The starting design was a 124-residue nanobody (VHH) against the probable mitochondrial tetraacyldisaccharide 4'-kinase (LPXK) of Arabidopsis thaliana. All structures and binding effects described here were computed, not measured.

Target sequence: IASSLYGVALQIRRSLYRYSLLQKHRLPVPVISVGNLSWGGNGKTPMVEYISQFLVDSGLTPLILTRGYAGGDEVKMLERHLRGGPVKIGVGANRAATAALFLDKYGCVDSSSLRSFFDLHERAQVWTISEKIGCIILDDGMQHWSLSRDLEIVMLNGLNPWGNGHLMPHGPLREPLLALERADVAVVHHVDLITKQSLRDIENMIQGFKKSIPIFYSKMVPKYLFDVKNARSHVALEALRCASVLCVSAIGSADAFVKSIEMTGAHYVDRLDFSDHHLFEAEDVETMSRRAKGLEHKSNCKPIIVVTEKDYDRDPEILKCLDSYTVLVLCSELQITPILETDVDSFNYTLMKALAAKFYVSS

Starting design: QVQLVESGGGVVQPGRSLRLSCAASGFTFSDYAMGWYRQAPGKQRELVASISSGGDYINYADSVKGRFTISRDNSKNTMYLQMNSLKPEDTAVYYCARVQVWETSTGYEVFDYWGQGTQVTVSS

The predicted pose of the binder on its target:
Amino acid sequence: IASSLYGVALQIRRSLYRYSLLQKHRLPVPVISVGNLSWGGNGKTPMVEYISQFLVDSGLTPLILTRGYAGGDEVKMLERHLRGGPVKIGVGANRAATAALFLDKYGCVDSSSLRSFFDLHERAQVWTISEKIGCIILDDGMQHWSLSRDLEIVMLNGLNPWGNGHLMPHGPLREPLLALERADVAVVHHVDLITKQSLRDIENMIQGFKKSIPIFYSKMVPKYLFDVKNARSHVALEALRCASVLCVSAIGSADAFVKSIEMTGAHYVDRLDFSDHHLFEAEDVETMSRRAKGLEHKSNCKPIIVVTEKDYDRDPEILKCLDSYTVLVLCSELQITPILETDVDSFNYTLMKALAAKFYVSS
Amino acid sequence: QVQLVESGGGVVQPGRSLRLSCAASGFTFSDYAMGWYRQAPGKQRELVASISSGGDYINYADSVKGRFTISRDNSKNTMYLQMNSLKPEDTAVYYCARVQVWETSTGYEVFDYWGQGTQVTVSS
Repeated sequence: IASSLYGVALQIRRSLYRYSLLQKHRLPVPVISVGNLSWGGNGKTPMVEYISQFLVDSGLTPLILTRGYAGGDEVKMLERHLRGGPVKIGVGANRAATAALFLDKYGCVDSSSLRSFFDLHERAQVWTISEKIGCIILDDGMQHWSLSRDLEIVMLNGLNPWGNGHLMPHGPLREPLLALERADVAVVHHVDLITKQSLRDIENMIQGFKKSIPIFYSKMVPKYLFDVKNARSHVALEALRCASVLCVSAIGSADAFVKSIEMTGAHYVDRLDFSDHHLFEAEDVETMSRRAKGLEHKSNCKPIIVVTEKDYDRDPEILKCLDSYTVLVLCSELQITPILETDVDSFNYTLMKALAAKFYVSS
Repeated sequence: QVQLVESGGGVVQPGRSLRLSCAASGFTFSDYAMGWYRQAPGKQRELVASISSGGDYINYADSVKGRFTISRDNSKNTMYLQMNSLKPEDTAVYYCARVQVWETSTGYEVFDYWGQGTQVTVSS
């Protein structure tokens, strides 16, 4: 009954916007929305980071707008990854109000400068336009209809794209699948973990709602580690080669995490899995120490304890209590996975084309 | 209509404790970070403490660290400020405020709604 009432409320809201009874705010810079149809594991935040870094490398300063739900794990991770760079991250429930405050504080790149930027970028010239905000990225933006967007990217978890098919609270869907009609681009995440038949089934379902929608593919790729006691110092993945490793995680995908560590060439890999979203406590640190001591005895070398970014960001300080062992955090990045050799170029081109479209007017 | 209603103020002797409450209505409380400000006579409002929407990110002004504890109960739409070891310098009107915007890199906070305030007086 609650899901049915939620579904009716969504339909009323859709109708109000369709018939122009509610108005959308338009912002003076391009707006990219990264969202999903269901909760869990679809690569939304890593995609926001990917787009942010691409824009920075292209010479634009992005503003990420996020709501910071549930204690801000994803905000903490974004801040940690983007620290030291030009990216602005604004946290607030009202995205339009957050945008307005940041645009006022930092300024925005004017239309003529953005047009010049896109003209120069087309000619493959590198140019840093300004420290002013040149693009806004809506983290988890699909359900935030009050802001006009220039590109709607929908992330889908390849392992479980539809959940049980039911709206909240009975299932993980935030909107009916018909909402795919609003997407400009779909990205299927975790394609390295699914069969080709599953991927085709997902593609067919997406195209059933929007026939001509571009579909791209992504995965998480381990890139480096860092020591919990020195988060600024990057450690190469090769540090785990021939090592004894204790994998500790409280995530839904512990098997994928352990597999990633095994693929580094570690000699001996043990695991200590906690329930998803478990907050580590002093008792857990003692359990980690006892397990590491056991592994040390078996392998005759001191093990390295490895945790996920999610587990670190939940409570960075608790892991520092493991004084006797090196504790490293495995850091991964989203990668656009070419099914065709041109898929990466096509995705980046799609982003640039959408940004340019705001400023290519016949005048 | 956003409403923030403070309670728990009063007159106390130095070294004693008070607990302030802020009852929130008219918005989804669990979506917003919240804060306590205070204003002594003739001075500008100053931040006392702030707490994230989930309760796990907390800031304190240096003048109150170790003495004051901010908390929230999202099921009751209520934020609290436990004030221990009160000093005459803590005498002020205490305001509950809702965070509109938070910037991660600078810690800059913007508040959009304020309560009417509750008086705390610490006198010997």

Numbering runs sequentially along each chain, not by an antibody scheme. The binder sat mainly on CDR3, where Trp102 and Thr104 made backbone-to-backbone hydrogen bonds with target strand residues Val91 and Ile89. Along a target helix, binder Val101 lay against Thr98, Leu101 and Phe102, while binder Glu103 formed a salt bridge with Lys105 and a hydrogen bond with Tyr106. Binder Gln100 and Val110 also touched target Leu101.

In CDR1, Asp31 paired with target Arg67 and Tyr32 rested on target Ala93. In CDR2, Ser53 hydrogen-bonded to the backbone of target Gly68, and Asp56 and Tyr57 met target Gly71 and Lys76, respectively.

## Mutant 1: D56L, Q100W, V101H

These mutations were predicted to be severely damaging, and the starting design remained the baseline. The mutant could not be placed reliably, so its contacts offer no explanation. Polar histidine may have suited the largely hydrophobic patch under binder Val101 poorly, but the bulky tryptophan or the loss of aspartate could also have been responsible.

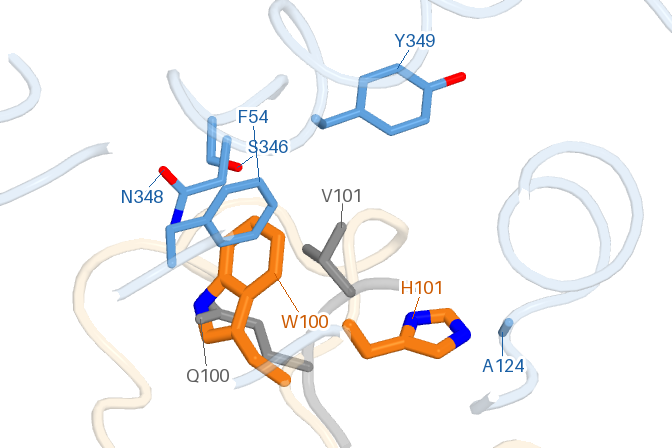
Q100W and V101H, with the old binder overlaid on the new pose, showing old side chains in gray, new ones in orange and target Phe54, Ala124, Ser346, Asn348 and Tyr349 in blue. Dashes in these pictures mark polar contacts in a single prediction; the description keeps to bonds found in a majority of the models.

## Mutant 2: Q100R, T106G, G107K

This set was computed to be favorable and became the baseline. Where Gln100 had rested on target Leu101, Arg100 only grazed it and its surroundings. A faint contact with target Lys105 and Tyr106 passed from binder position 106 to 107.

The clearer gains lay elsewhere and may explain the result: binder Asp56 left target Gly71 for a salt bridge with Lys76, and binder Tyr108 hydrogen-bonded to the backbone of target Leu101. CDR1 lost its contacts with target Arg67 and Ala93.

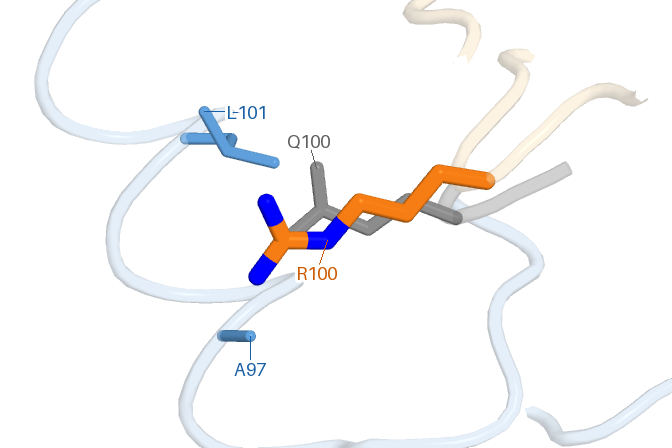
Q100R beside target Ala97 and Leu101.

## Mutant 3: Y108P, V110L

The pair was computed to be strongly unfavorable and was discarded. Binder Tyr108 had lain across target Leu101, Phe102 and Lys105, with Val110 also against Leu101, but the mutant had no dependable pose. Proline removes the aromatic ring and constrains the backbone, which may have disrupted CDR3, although crowding by leucine cannot be excluded.

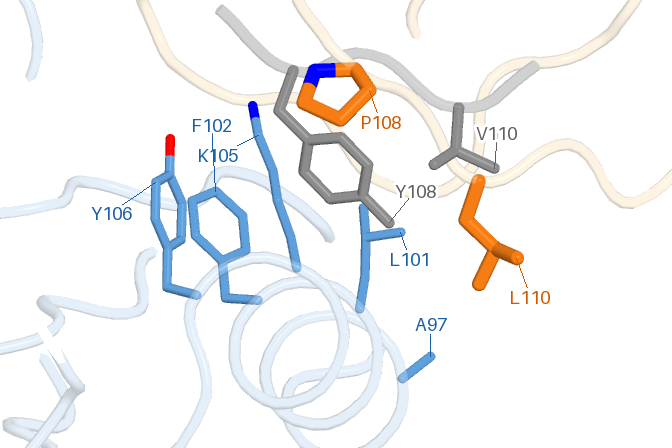
Y108P and V110L with target Ala97, Leu101, Phe102, Lys105 and Tyr106.

## Mutant 4: S50L, R100Y, E109R

Predicted to be advantageous, all three mutations were carried forward. Tyr100 replaced arginine's glancing contacts by settling against target Ile12, Ala97 and Leu101, a nonpolar surface suited to an aromatic ring. Binder positions 50 and 109 had no lasting target contact before or after, but may have contributed indirectly.

Binder Asp56 traded its salt bridge for backbone-mediated hydrogen bonds with target Gly72 and Lys76, and binder Tyr108 lost its hydrogen bond.

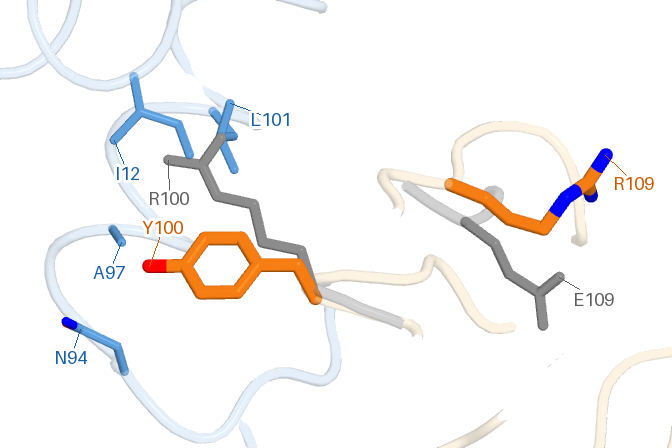
R100Y and E109R, with the old binder overlaid on the new pose, near target Ile12, Asn94, Ala97 and Leu101.

## Mutant 5: W102I, D112W

Together these were predicted to be highly damaging, and neither was kept. Binder Trp102 had both packed against target Val91 and paired with its backbone, whereas Asp112 had only brushed target Leu5. No trustworthy pose emerged. The central position of Trp102 makes its loss the likelier cause, though the two effects were not separated.

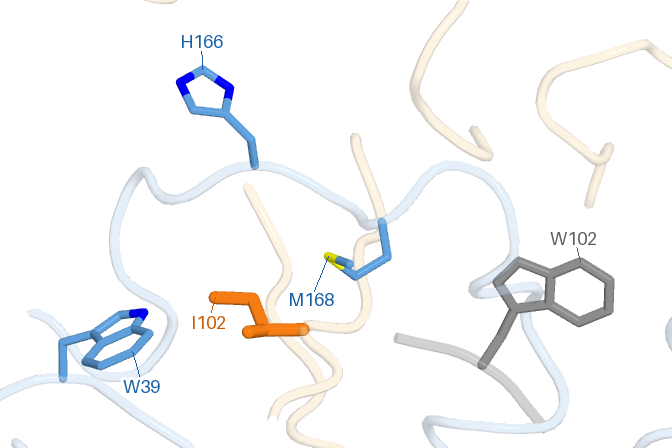
W102I, with the old binder overlaid on the new pose, alongside target Trp39, His166 and Met168.

## Mutant 6: S53N, W102V

This mutant was computed to be very unfavorable, leaving the baseline unchanged. Val102 kept the backbone bond and packing with target Val91 and added Tyr69. Asn53 hydrogen-bonded to the backbone of target Tyr69 and Ala70, where serine had only skimmed the loop. Binder Ala33 also reached target Tyr69, while Asp56 lost its bond to target Gly72. These contacts do not explain so large a drop.

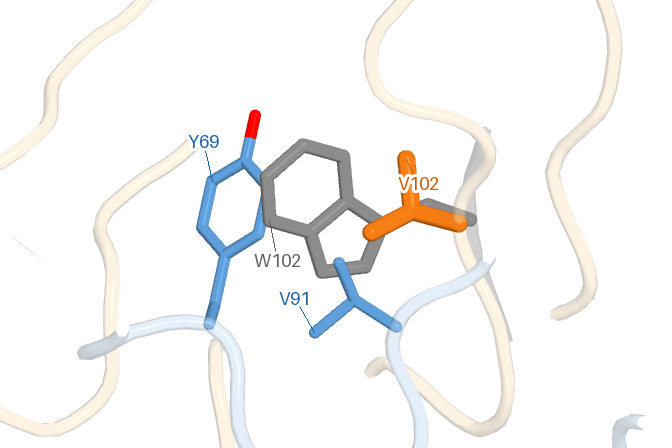
W102V with target Tyr69 and Val91.

## Mutant 7: Y57T, Y100Q

The two mutations were predicted to be tolerated, with no clear change, and were not adopted. Gln100 kept target Leu101 but gave up tyrosine's contacts with Ile12 and Ala97. Thr57 engaged target Lys76 more fully than tyrosine had, and the starting contacts with target Arg67, Ala93 and Gly71 returned. Gains and losses may have cancelled.

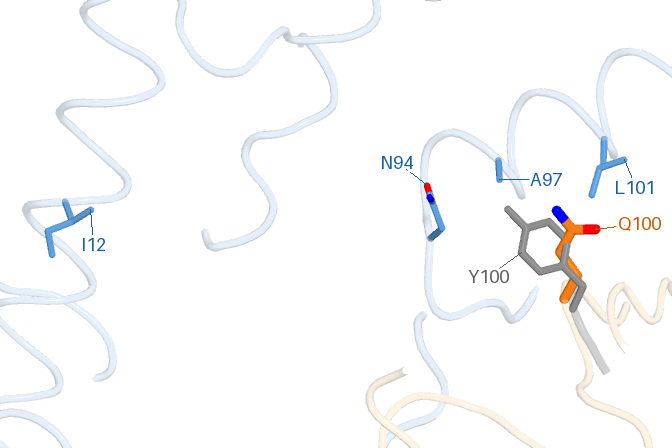
Y100Q among target Ile12, Asn94, Ala97 and Leu101.

## Mutant 8: A33L, Y57W, Y100Q

This combination was computed to be unfavorable and was dropped. Leu33 reached target Val91, which alanine had not, and Trp57 lay against target Gly72 and Lys76. Gln100 again kept only target Leu101.

The binder shifted, regaining its CDR1 contacts and bringing Thr104 against target Val75, but losing the Asp56 hydrogen bonds. Added bulk at position 33 may have caused the move.

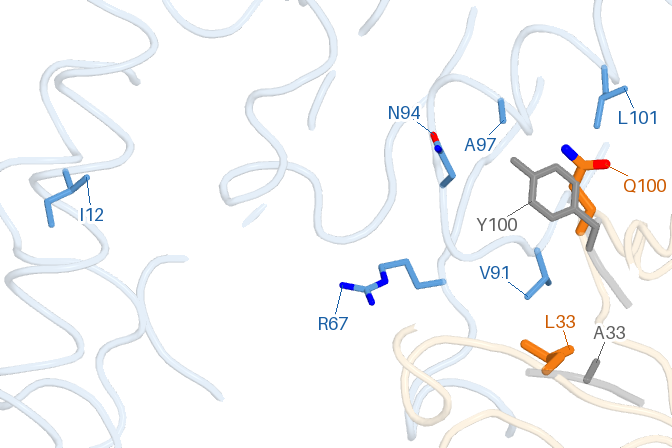
Y100Q and A33L with target Ile12, Arg67, Val91, Asn94, Ala97 and Leu101.

## Mutant 9: Y57W, Y100K

This pairing was predicted to be advantageous and became the baseline. Where Tyr57 had merely grazed target Lys76, the larger indole spread over Val75, Lys76 and Glu79. Lys100 touched only target Leu101, presumably through its aliphatic stem, and binder Tyr108 recovered its hydrogen bond. Mutant 8 also carried Trp57, so their different outcomes point to position 33, position 100 or both.

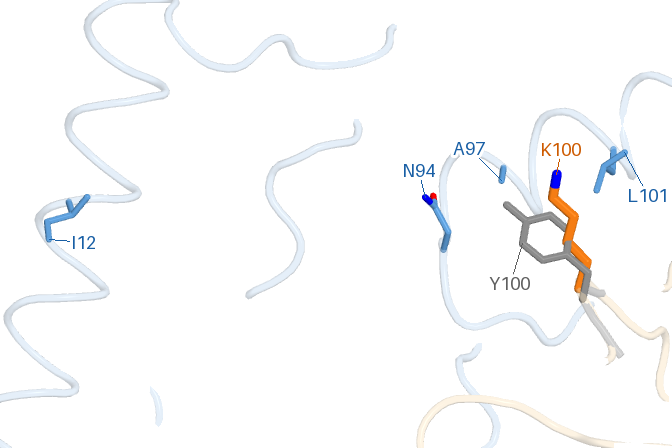
Y100K near target Ile12, Asn94, Ala97 and Leu101.

## Mutant 10: W57E, K100W

These mutations were predicted to be severely damaging and were set aside. Glu57 retained only a slight contact with target Lys76, and binder Asp56 lost its hydrogen bonds. Glutamate probably covered the helix poorly and may have been repelled by target Glu79. The drop came despite Trp100 adding target Ser15 and Ala97, and binder Gln1 bonding to target Ser3 and Ser4.

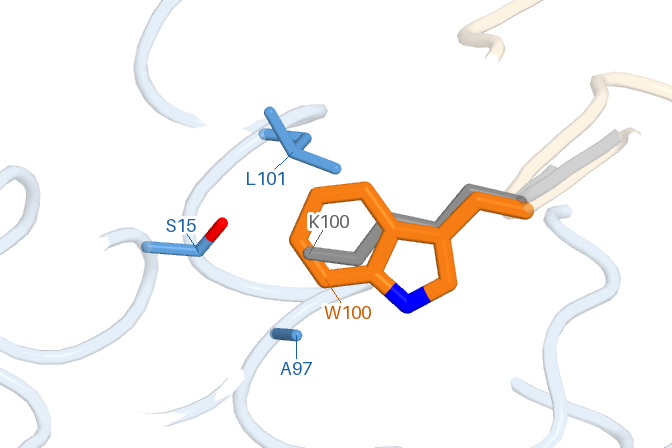
K100W, with the old binder overlaid on the new pose, beside target Ser15, Ala97 and Leu101.

## Mutant 11: G35S, L50F

The double mutation was computed to be favorable and joined the baseline. Neither position held a steady target contact before or after, so contacts do not account for the gain. Better support for the binding loops from within the nanobody is one possibility.

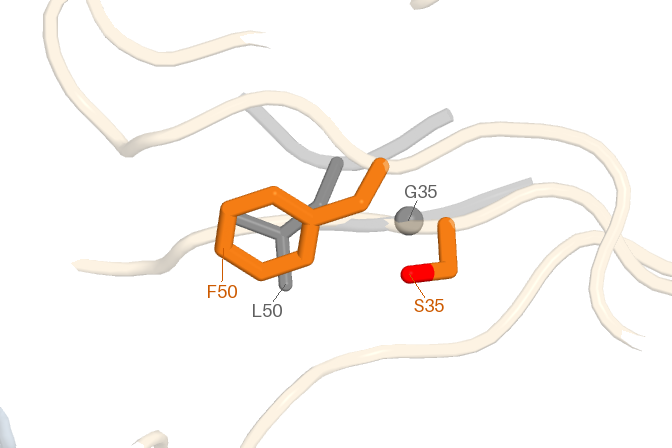
G35S and L50F, with no target residue near enough to draw.

## Mutant 12: D56N, W57I, V101Y

Computed to be strongly unfavorable, this set was not retained. Tyr101 reached target Gly92, Asn94 and Ala97 but lost valine's contact with Phe102, and Ile57 no longer touched target Glu79. Asn56 bonded to the backbone of target Gly72 and Asp313.

Binder Lys100 lost its packing with target Leu101, and Tyr108 its hydrogen bond to that residue. The bulky tyrosine may have unsettled CDR3, though the CDR2 mutations could share the blame.

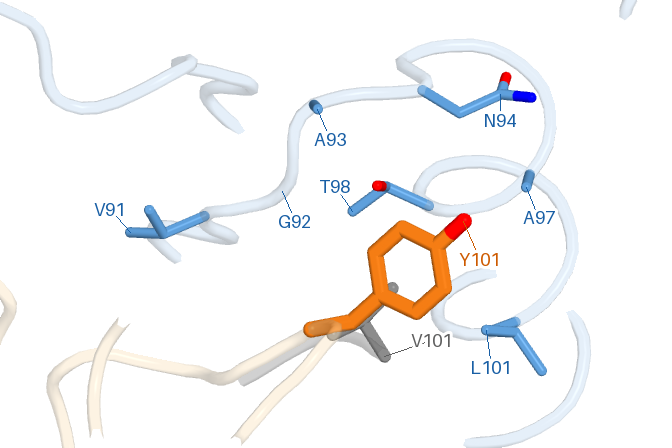
V101Y with target Val91, Gly92, Ala93, Asn94, Ala97, Thr98 and Leu101.

## Mutant 13: W57M, Y108V

Replacing both aromatics was predicted to be damaging, and the baseline stood. Met57 kept target Lys76 but lost Val75 and Glu79. Val108 kept target Phe102 and Lys105 but lost both packing and hydrogen bonding with Leu101, which binder Lys100 also left. Reduced coverage of the helices probably outweighed a new backbone bond between binder Ser30 and target Ala70.

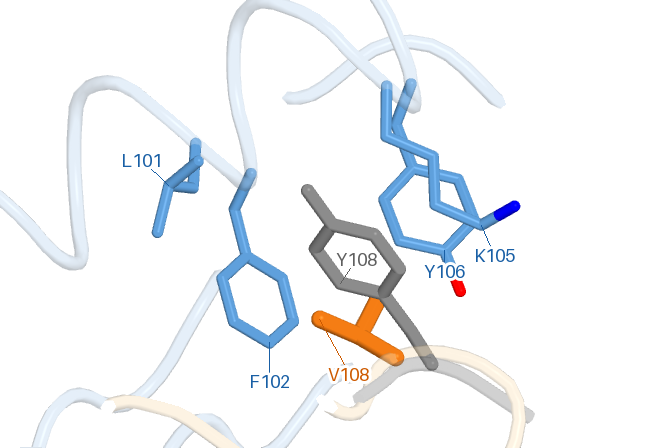
Y108V beside target Leu101, Phe102, Lys105 and Tyr106.

## Mutant 14: D31E, S35A, I58T

This set was computed to be roughly neutral and was not carried forward. Glu31 preserved the salt bridge with target Arg67, which Asp31 was again making in the baseline. Binder positions 35 and 58 remained without persistent target contacts.

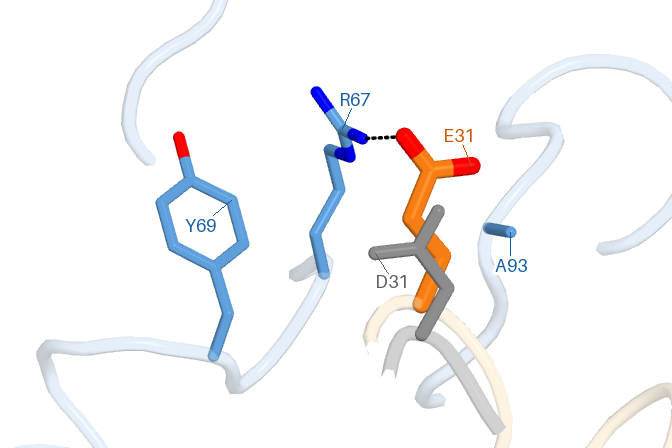
D31E with target Arg67, Tyr69 and Ala93.

## Final design

Mutant 11 was the best overall and was predicted to be far more favorable than the start. It carried G35S, L50F, Y57W, Q100K, T106G, G107K and E109R.

Final sequence: QVQLVESGGGVVQPGRSLRLSCAASGFTFSDYAMSWYRQAPGKQRELVAFISSGGDWINYADSVKGRFTISRDNSKNTMYLQMNSLKPEDTAVYYCARVKVWETSGKYRVFDYWGQGTQVTVSS

Its interface was modelled with confidence. It kept the original strand pairing, with binder Trp57 and Tyr108 covering helical surfaces and Thr104 also hydrogen-bonding to target Glu79.

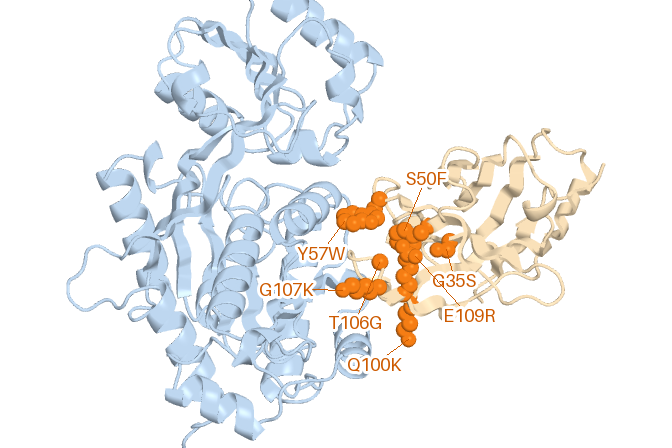
The final complex, with the target pale blue, the binder pale orange and side chains that differ from the start as orange spheres.

## What the predictions favored

Because mutations always came in groups, preferences at single positions are inferences. The predictions favored a CDR3 that paired with target Val91 and Ile89 through Trp102 and Thr104. They also favored covering target Leu101 and Phe102 with compact Val101 and aromatic Tyr108, flanked by binder Glu103 and Val110. Binder position 100 was more permissive, accommodating lysine, arginine, tyrosine or, in some settings, glutamine.

Outside CDR3, the favored binder had a broad aromatic at 57 over target Val75, Lys76 and Glu79, aspartate at 56, and either acidic residue at 31 facing target Arg67. Binder Ser35 and Phe50 helped as a pair without steady target contact.

Mutations to avoid, at least in the combinations tried, were aliphatic replacements for Trp102, loss of the ring at 108, histidine or tyrosine at 101, tryptophan at 100, glutamate at 57 and leucine at 33. Extra contacts at the edge did not rescue predicted binding when the central side chains were lost.